A valine on a surface loop was the most distinctive residue of this site on the fibronectin type-III domain of human usherin. Side chains from both the framework and the CDR loops of the starting nanobody converged on it, while the rest of the site spread over nearby loops and strands. All structures and effects on binding described here were computed, and none was measured.

Target sequence: PPEGLSPPVISYVSMNPQKLLISWIPPEQSNGIIQSYRLQRNEMLYPFSFDPVTFNYTDEELLPFSTYSYALQACTSGGCSTSKPTSITTLEAAPS

Starting nanobody: QVQLQESGGGLVQPGGSLRLSCAASGFLGSPLMDSWVRQAPGEGREWVSSIMWSDGSTYYADSVKGRFTIARDNVKNTLYLLMDSLKSDDTAVYYCARASRRDDNAEISWGQGTQVTVSS

Co-folded model of the target and the binder:
Amino acid sequence: PPEGLSPPVISYVSMNPQKLLISWIPPEQSNGIIQSYRLQRNEMLYPFSFDPVTFNYTDEELLPFSTYSYALQACTSGGCSTSKPTSITTLEAAPS
Amino acid sequence: QVQLQESGGGLVQPGGSLRLSCAASGFLGSPLMDSWVRQAPGEGREWVSSIMWSDGSTYYADSVKGRFTIARDNVKNTLYLLMDSLKSDDTAVYYCARASRRDDNAEISWGQGTQVTVSS
């Protein structure tokens, strides 16, 4: 499995309280052919994966003023590794 | 929309060298990371190398470290892959790709590919 996998970086999207931009970099040691990246949100693995030249993803339909934790997974045929998580709280929305 | 076009592939003997180019044109957006990936016949895509736009940090797959060098010329808007000490295992179609941000959404643009063949 890959080694030296950094936590993803999380940014706000256009002051939208329901979106976050998650960005990542390749592992320090690939230890094989990187086949995919995957994201965990709040320790739940997303059901889809990312091509190995994809390095960002915009998460949508999030709850405002809510804390989300993201970790990156990188996989080879020899297995997967998971980064430490990064947490962020979404922006507030106007009261309804 | 950015358009990417690779060139510089060809036939080379083991131990030889090649320089691949990837010319970019069209809408630039907010680029984050440029990459080279390769695909041999009957195999999946293999990430080879990337270079970060923000600080120029470079990343390499273990299989190419010390032999390949990624570089970018921002004036010519061209990405390069300098390949030295080529082996038969390096035979593949090489693609460039750009990960970018457009209106705060993730976007990937791909080139058409250039063939590299290493044979004795």

Residues are numbered sequentially along each chain, without an antibody numbering scheme. Each variant was made from, and compared with, the best design up to that point, called the parent.

## L32F/A106L

Consider L32F/A106L, which was predicted to worsen binding greatly. In the parent, L32 in CDR1 and A106 in CDR3 both rested against N56 on a target strand. With both enlarged, the nanobody could no longer be placed on the target with confidence. Crowding around N56 was a plausible cause, although neither mutation was tested alone. The starting design remained the parent.

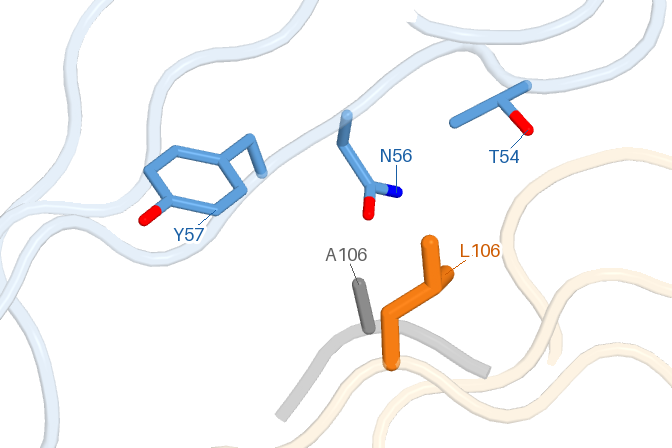
The A106L mutation, with the old side chain in gray, the new one in orange and target residues T54, N56 and Y57 in blue. Only one of the repeated predictions is pictured each time, with dashes for its possible hydrogen bonds; some don't hold up in repeat predictions, and the text doesn't count them.

## M33F

With M33F introduced, the predicted affinity of the binder for the target fell sharply. M33 in CDR1 had lain against the target's I25 and F55, and the variant had no reliable binding pose. Phenylalanine preserved the hydrophobic character, so the likely problem was shape: methionine can bend to fit between neighbors where a rigid ring cannot. Methionine was retained.

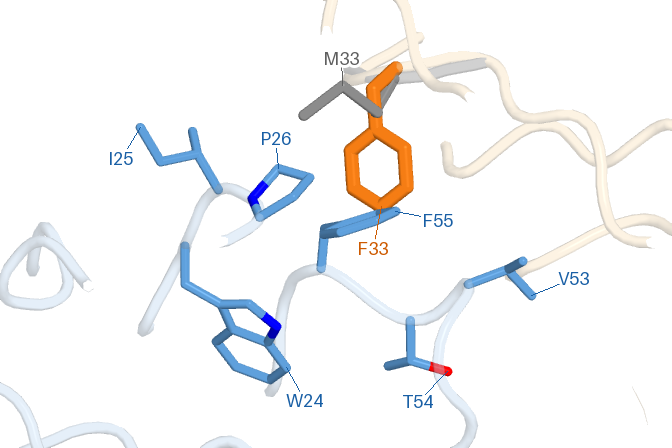
M33F laid onto the parent's pose, with target residues including I25, P26, V53 and F55.

## S35L/R101N

For modelled binding to the target, S35L/R101N was very harmful. The parent's S35 in CDR1 sat against target V53, and its R101 in CDR3 reached target L21. No convincing complex emerged for the variant. Leucine may have been too bulky beside V53, or asparagine too short and polar for L21, but the two effects could not be separated. Both mutations were dropped.

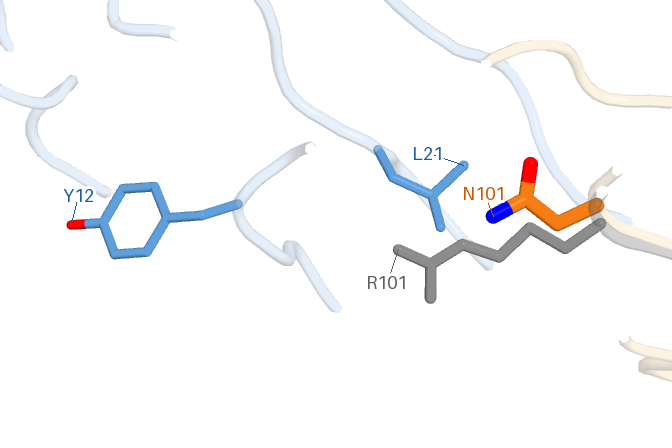
R101N laid onto the parent's pose, with target residues Y12 and L21.

## S35R

The single mutation S35R was predicted to weaken binding severely. A small serine next to target V53 became a long, charged arginine, and the binding pose became uncertain. Together with the preceding variant, this suggested that position 35 had little room, and a charge beside a hydrophobic valine may have added to the cost. The parent kept its serine.

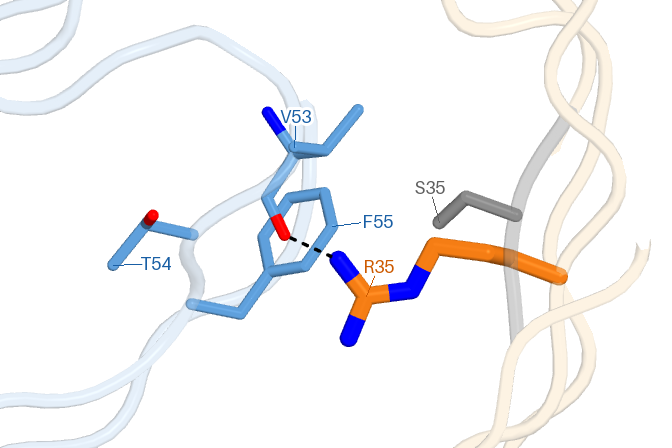
S35R with target residues V53, T54 and F55.

## S100T

With S100T in place, computed affinity dropped steeply. S100 in CDR3 had only grazed target N56, yet one added methyl group left the nanobody without a dependable pose. So slight a contact did not explain so large an effect. Threonine branches next to the backbone and might have disturbed the shape of the loop, but that remained conjecture. The mutation was discarded.

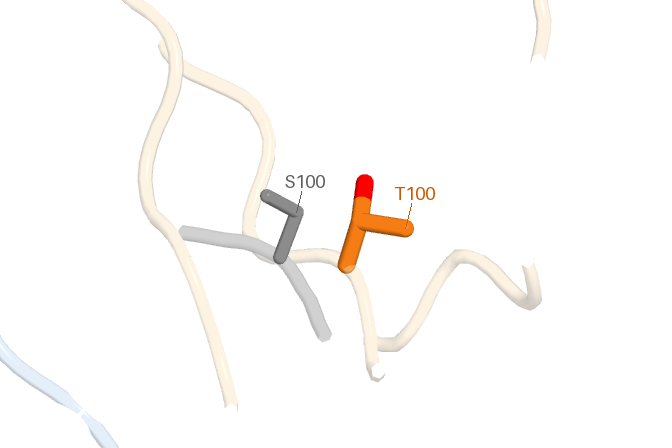
S100T, with no target residue near enough to be drawn.

## M52R/N105Y

For predicted binding, M52R/N105Y was beneficial. In CDR2, M52 had only brushed target I25, whereas R52 settled against it. In CDR3, N105 had scarcely reached the target's T58 and E60, whereas Y105 lay against T58 and formed hydrogen bonds with the target's K19 and E60. The neighboring binder residue D104 gained a salt bridge to K19, while binder R101 lost its packing against target L21.

Tyrosine appeared well suited to this strand surface, offering a ring to cover the threonine and a hydroxyl to reach the charged groups. How the gain was divided between the two mutations was unknown. Both were carried forward in the new parent.

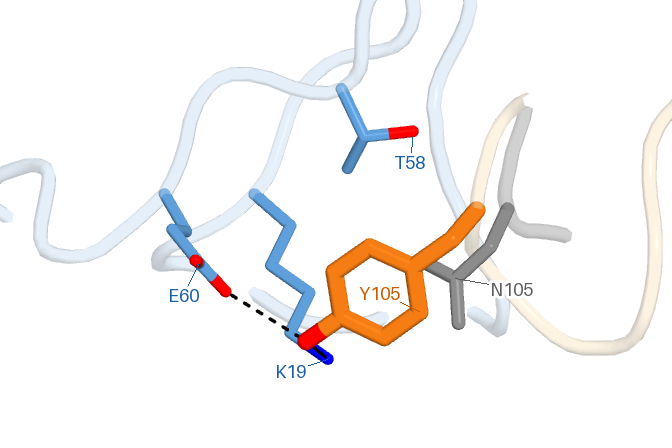
N105Y with target residues K19, T58 and E60.

## S35T/Y105E

Consider S35T/Y105E, which worsened binding in the prediction. T35 kept the serine's contact with target V53 and added one with F55. E105 exchanged the tyrosine's hydrogen bonds and packing for a salt bridge to target K19, but also brought its negative charge close to target E60. Binder D104 lost its own salt bridge to K19 and its backbone hydrogen bond to target T58.

There were gains elsewhere: binder R101 returned to target L21, and binder A106 met target Y57 and made a backbone hydrogen bond to T58. Repulsion from E60 and competition for K19 may have outweighed these, although a cost from S35T could not be excluded. Neither mutation was kept.

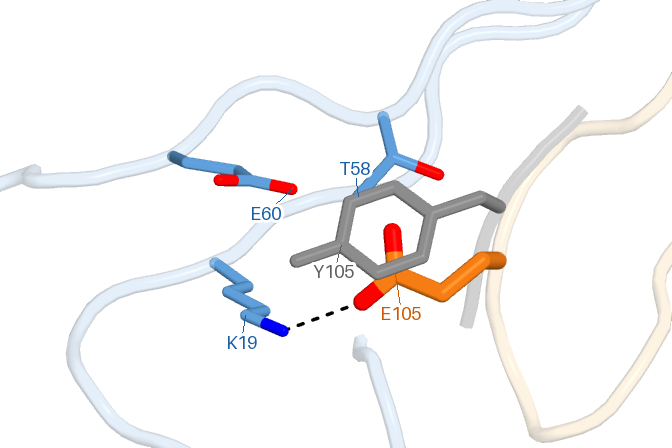
Y105E with target residues K19, T58 and E60.

## Y59F

With Y59F introduced, predicted affinity held about steady. The CDR2 ring lay against the target's I25 and P26 with or without its hydroxyl, which suggested that the ring was the useful part. Added packing elsewhere, of binder R101 with target L21 and binder D104 with target K19, brought no clear advantage. The parent kept Y59.

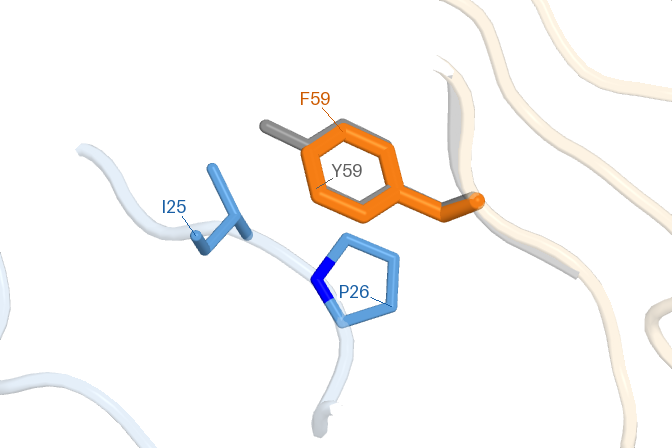
Y59F with target residues I25 and P26.

## S100Y

For computed binding to the target, S100Y was favorable. The serine's glancing contact with target N56 disappeared, and the tyrosine found no lasting partner on the target. Binder D104 gained packing against target K19, while binder M33 lost its contact with target I25 and binder R45 lost a salt bridge to target D51.

These changes offered no clear explanation. An indirect effect on CDR3 was possible, and the contrast with S100T showed that size alone did not govern this position. The variant became the parent.

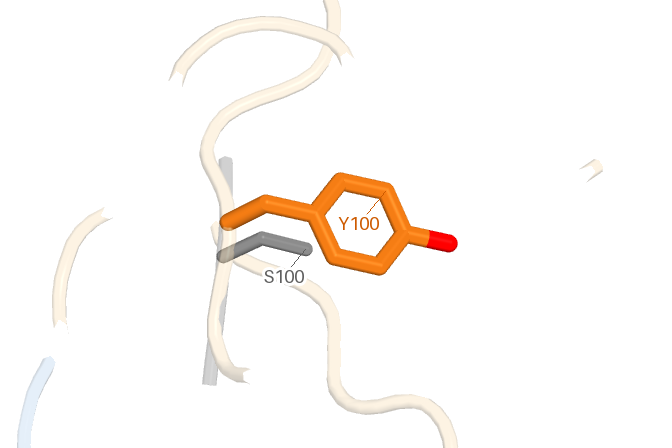
S100Y, with no target residue close enough to appear.

## D104L

Next came D104L, which was predicted to impair binding greatly. D104 in CDR3 had made a hydrogen bond to target S14 and a salt bridge to target K19. Leucine lost both, although it preserved the packing against the target's V13 and K19 and the backbone hydrogen bond to T58. Because the other contacts survived, the comparison pointed to the carboxylate as the important feature, one that a nonpolar side chain of similar shape could not replace. Aspartate stayed.

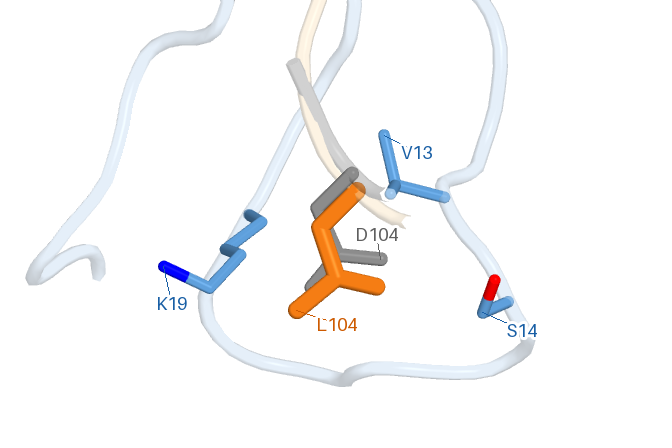
D104L with target residues V13, S14 and K19.

## R101L

With R101L introduced, the modelled affinity rose. In this parent, R101 only skimmed the target's Y12, V13, S14 and L21, whereas leucine nestled against V13 and L21. Elsewhere, the binder's framework residue W47 gained contacts with the target's P52 and F55, and binder Y105 added packing against target E60.

A compact hydrocarbon side chain probably matched the aliphatic V13 and L21 better than a long, charged one that is costly to remove from water. R101L was carried into the new parent.

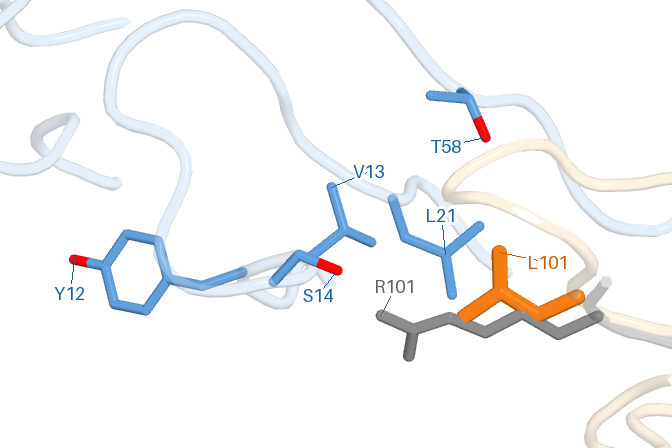
R101L with target residues Y12, V13, S14, L21 and T58.

## A97K

For predicted binding, A97K was harmful. A97, at the base of CDR3, had touched target V53 in the starting design but had no consistent target contact in this parent. Lysine reached V53, lying against it and forming a hydrogen bond to its backbone. Binder L32 also gained a contact with target L21, while binder W47 lost the one with target P52. The new hydrogen bond may not have repaid the cost of confining a charge in hydrophobic surroundings. Alanine was retained.

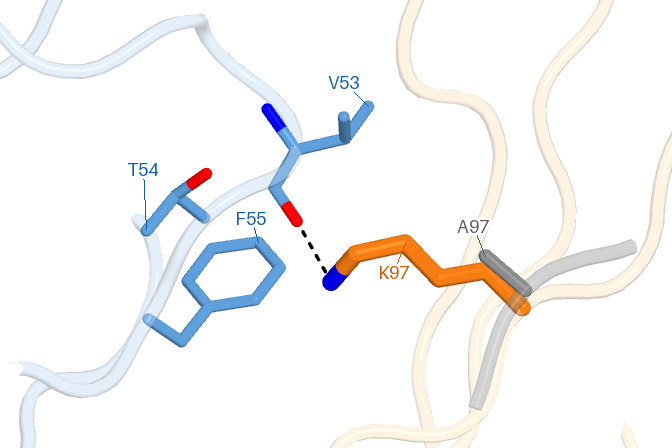
A97K with target residues V53, T54 and F55.

## S50Y

Consider S50Y, which was computed to make binding far worse. S50 in CDR2 had made only marginal contact with target F55, and with tyrosine there the complex could not be modelled with confidence. The light contact apparently did not signal a cavity waiting to be filled, and the ring may have obstructed the approach of the target loop. The parent was unchanged.

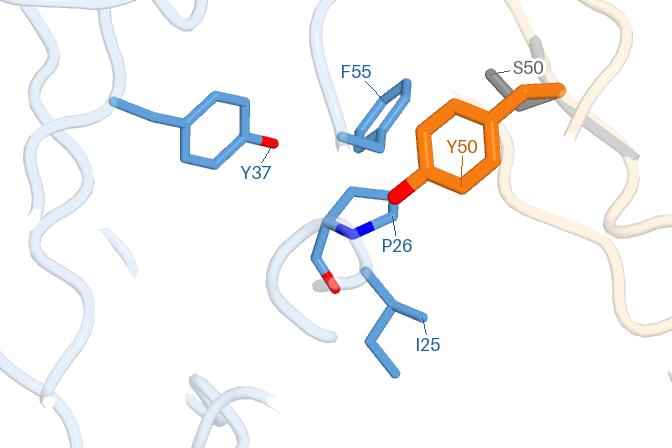
S50Y laid onto the parent's pose, with target residues I25, P26, Y37 and F55.

## Y105G

With Y105G introduced, expected affinity fell. The tyrosine had lain across the target's K19, T58 and E60, with hydrogen bonds to the lysine and the glutamate, while glycine kept only a faint contact with T58. This single mutation supported the view that Y105 contributed in its own right, although glycine may also have loosened the loop. Tyrosine was kept.

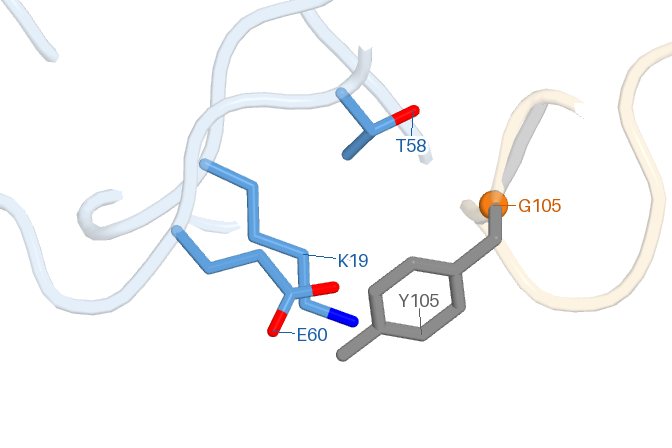
Y105G with target residues K19, T58 and E60.

## S50E/Y59N

For modelled binding, S50E/Y59N was highly damaging. The pair put a charge where serine had lightly touched target F55, and removed the ring that had covered the target's I25 and P26. No trustworthy pose resulted. Either change could have mismatched this hydrophobic surface, a reading consistent with the poor result for S50Y and the tolerance of Y59F. Neither mutation was carried forward.

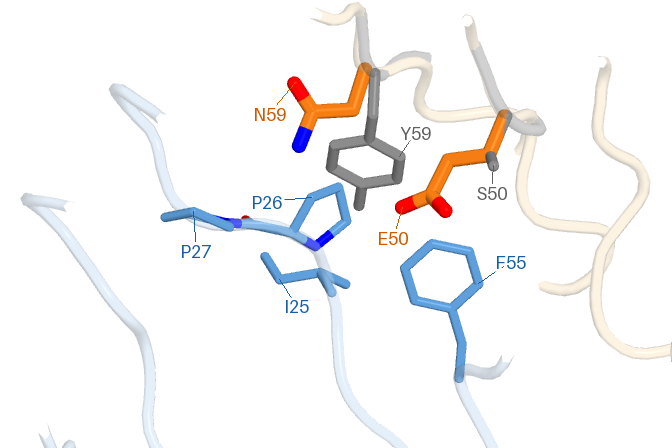
S50E/Y59N laid onto the parent's pose, with target residues I25, P26, P27 and F55.

## S54I

The mutation S54I was predicted to leave binding much as it was. Neither serine nor isoleucine at this CDR2 position made a persistent contact with the target, so the added hydrophobic surface presumably had nothing to meet. The parent was retained.

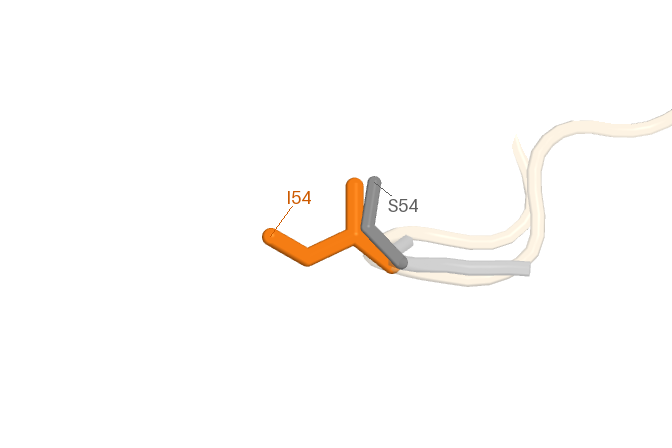
S54I, with no target residue near enough to be shown.

## The resulting design

The best design carried M52R/S100Y/R101L/N105Y. It was predicted to bind far better than the starting nanobody, and its interface was modelled with confidence.

Final nanobody: QVQLQESGGGLVQPGGSLRLSCAASGFLGSPLMDSWVRQAPGEGREWVSSIRWSDGSTYYADSVKGRFTIARDNVKNTLYLLMDSLKSDDTAVYYCARAYLRDDYAEISWGQGTQVTVSS

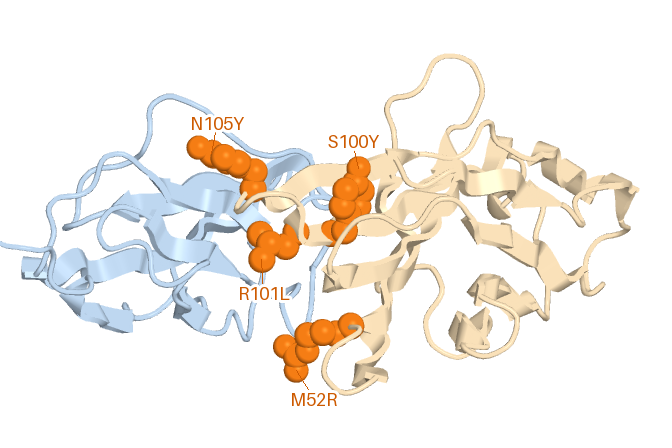
The whole final complex, with the target in pale blue, the binder in pale orange and the side chains of M52R/S100Y/R101L/N105Y as orange spheres.

## What the target favored

Along the target's strands, the predictions favored a CDR3 with distinct chemistry at closely spaced positions. Binder position 101 did best with leucine against target V13 and L21, position 104 with a carboxylate for S14 and K19, and position 105 with a tyrosine spanning K19, T58 and E60. Tyrosine was also preferred at binder position 100, for reasons the contacts did not reveal. The value of R52 was never tested separately.

Against the target's loops, the favored surface was largely hydrophobic. Binder V37, W47 and W110 gathered around target V53, the flexible binder M33 met target F55, and either tyrosine or phenylalanine at binder position 59 covered target I25 and P26. Binder D62 and K65 added hydrogen bonds to the target loop bearing E28, S30 and N31. These two residues and those gathered around V53 were never varied, so their roles rested on the modelled contacts alone.

The predictions argued against bulky or charged replacements for the binder's S35, S50 and A97, and against phenylalanine at 33, threonine at 100, or loss of the carboxylate at 104 or the ring at 105. Enlarging 32 and 106 together was also disfavored, as was the variant that placed an acid at 105 beside target E60. Added contacts alone did not ensure a better prediction, and the fit of size and charge to the local surface appeared to matter more.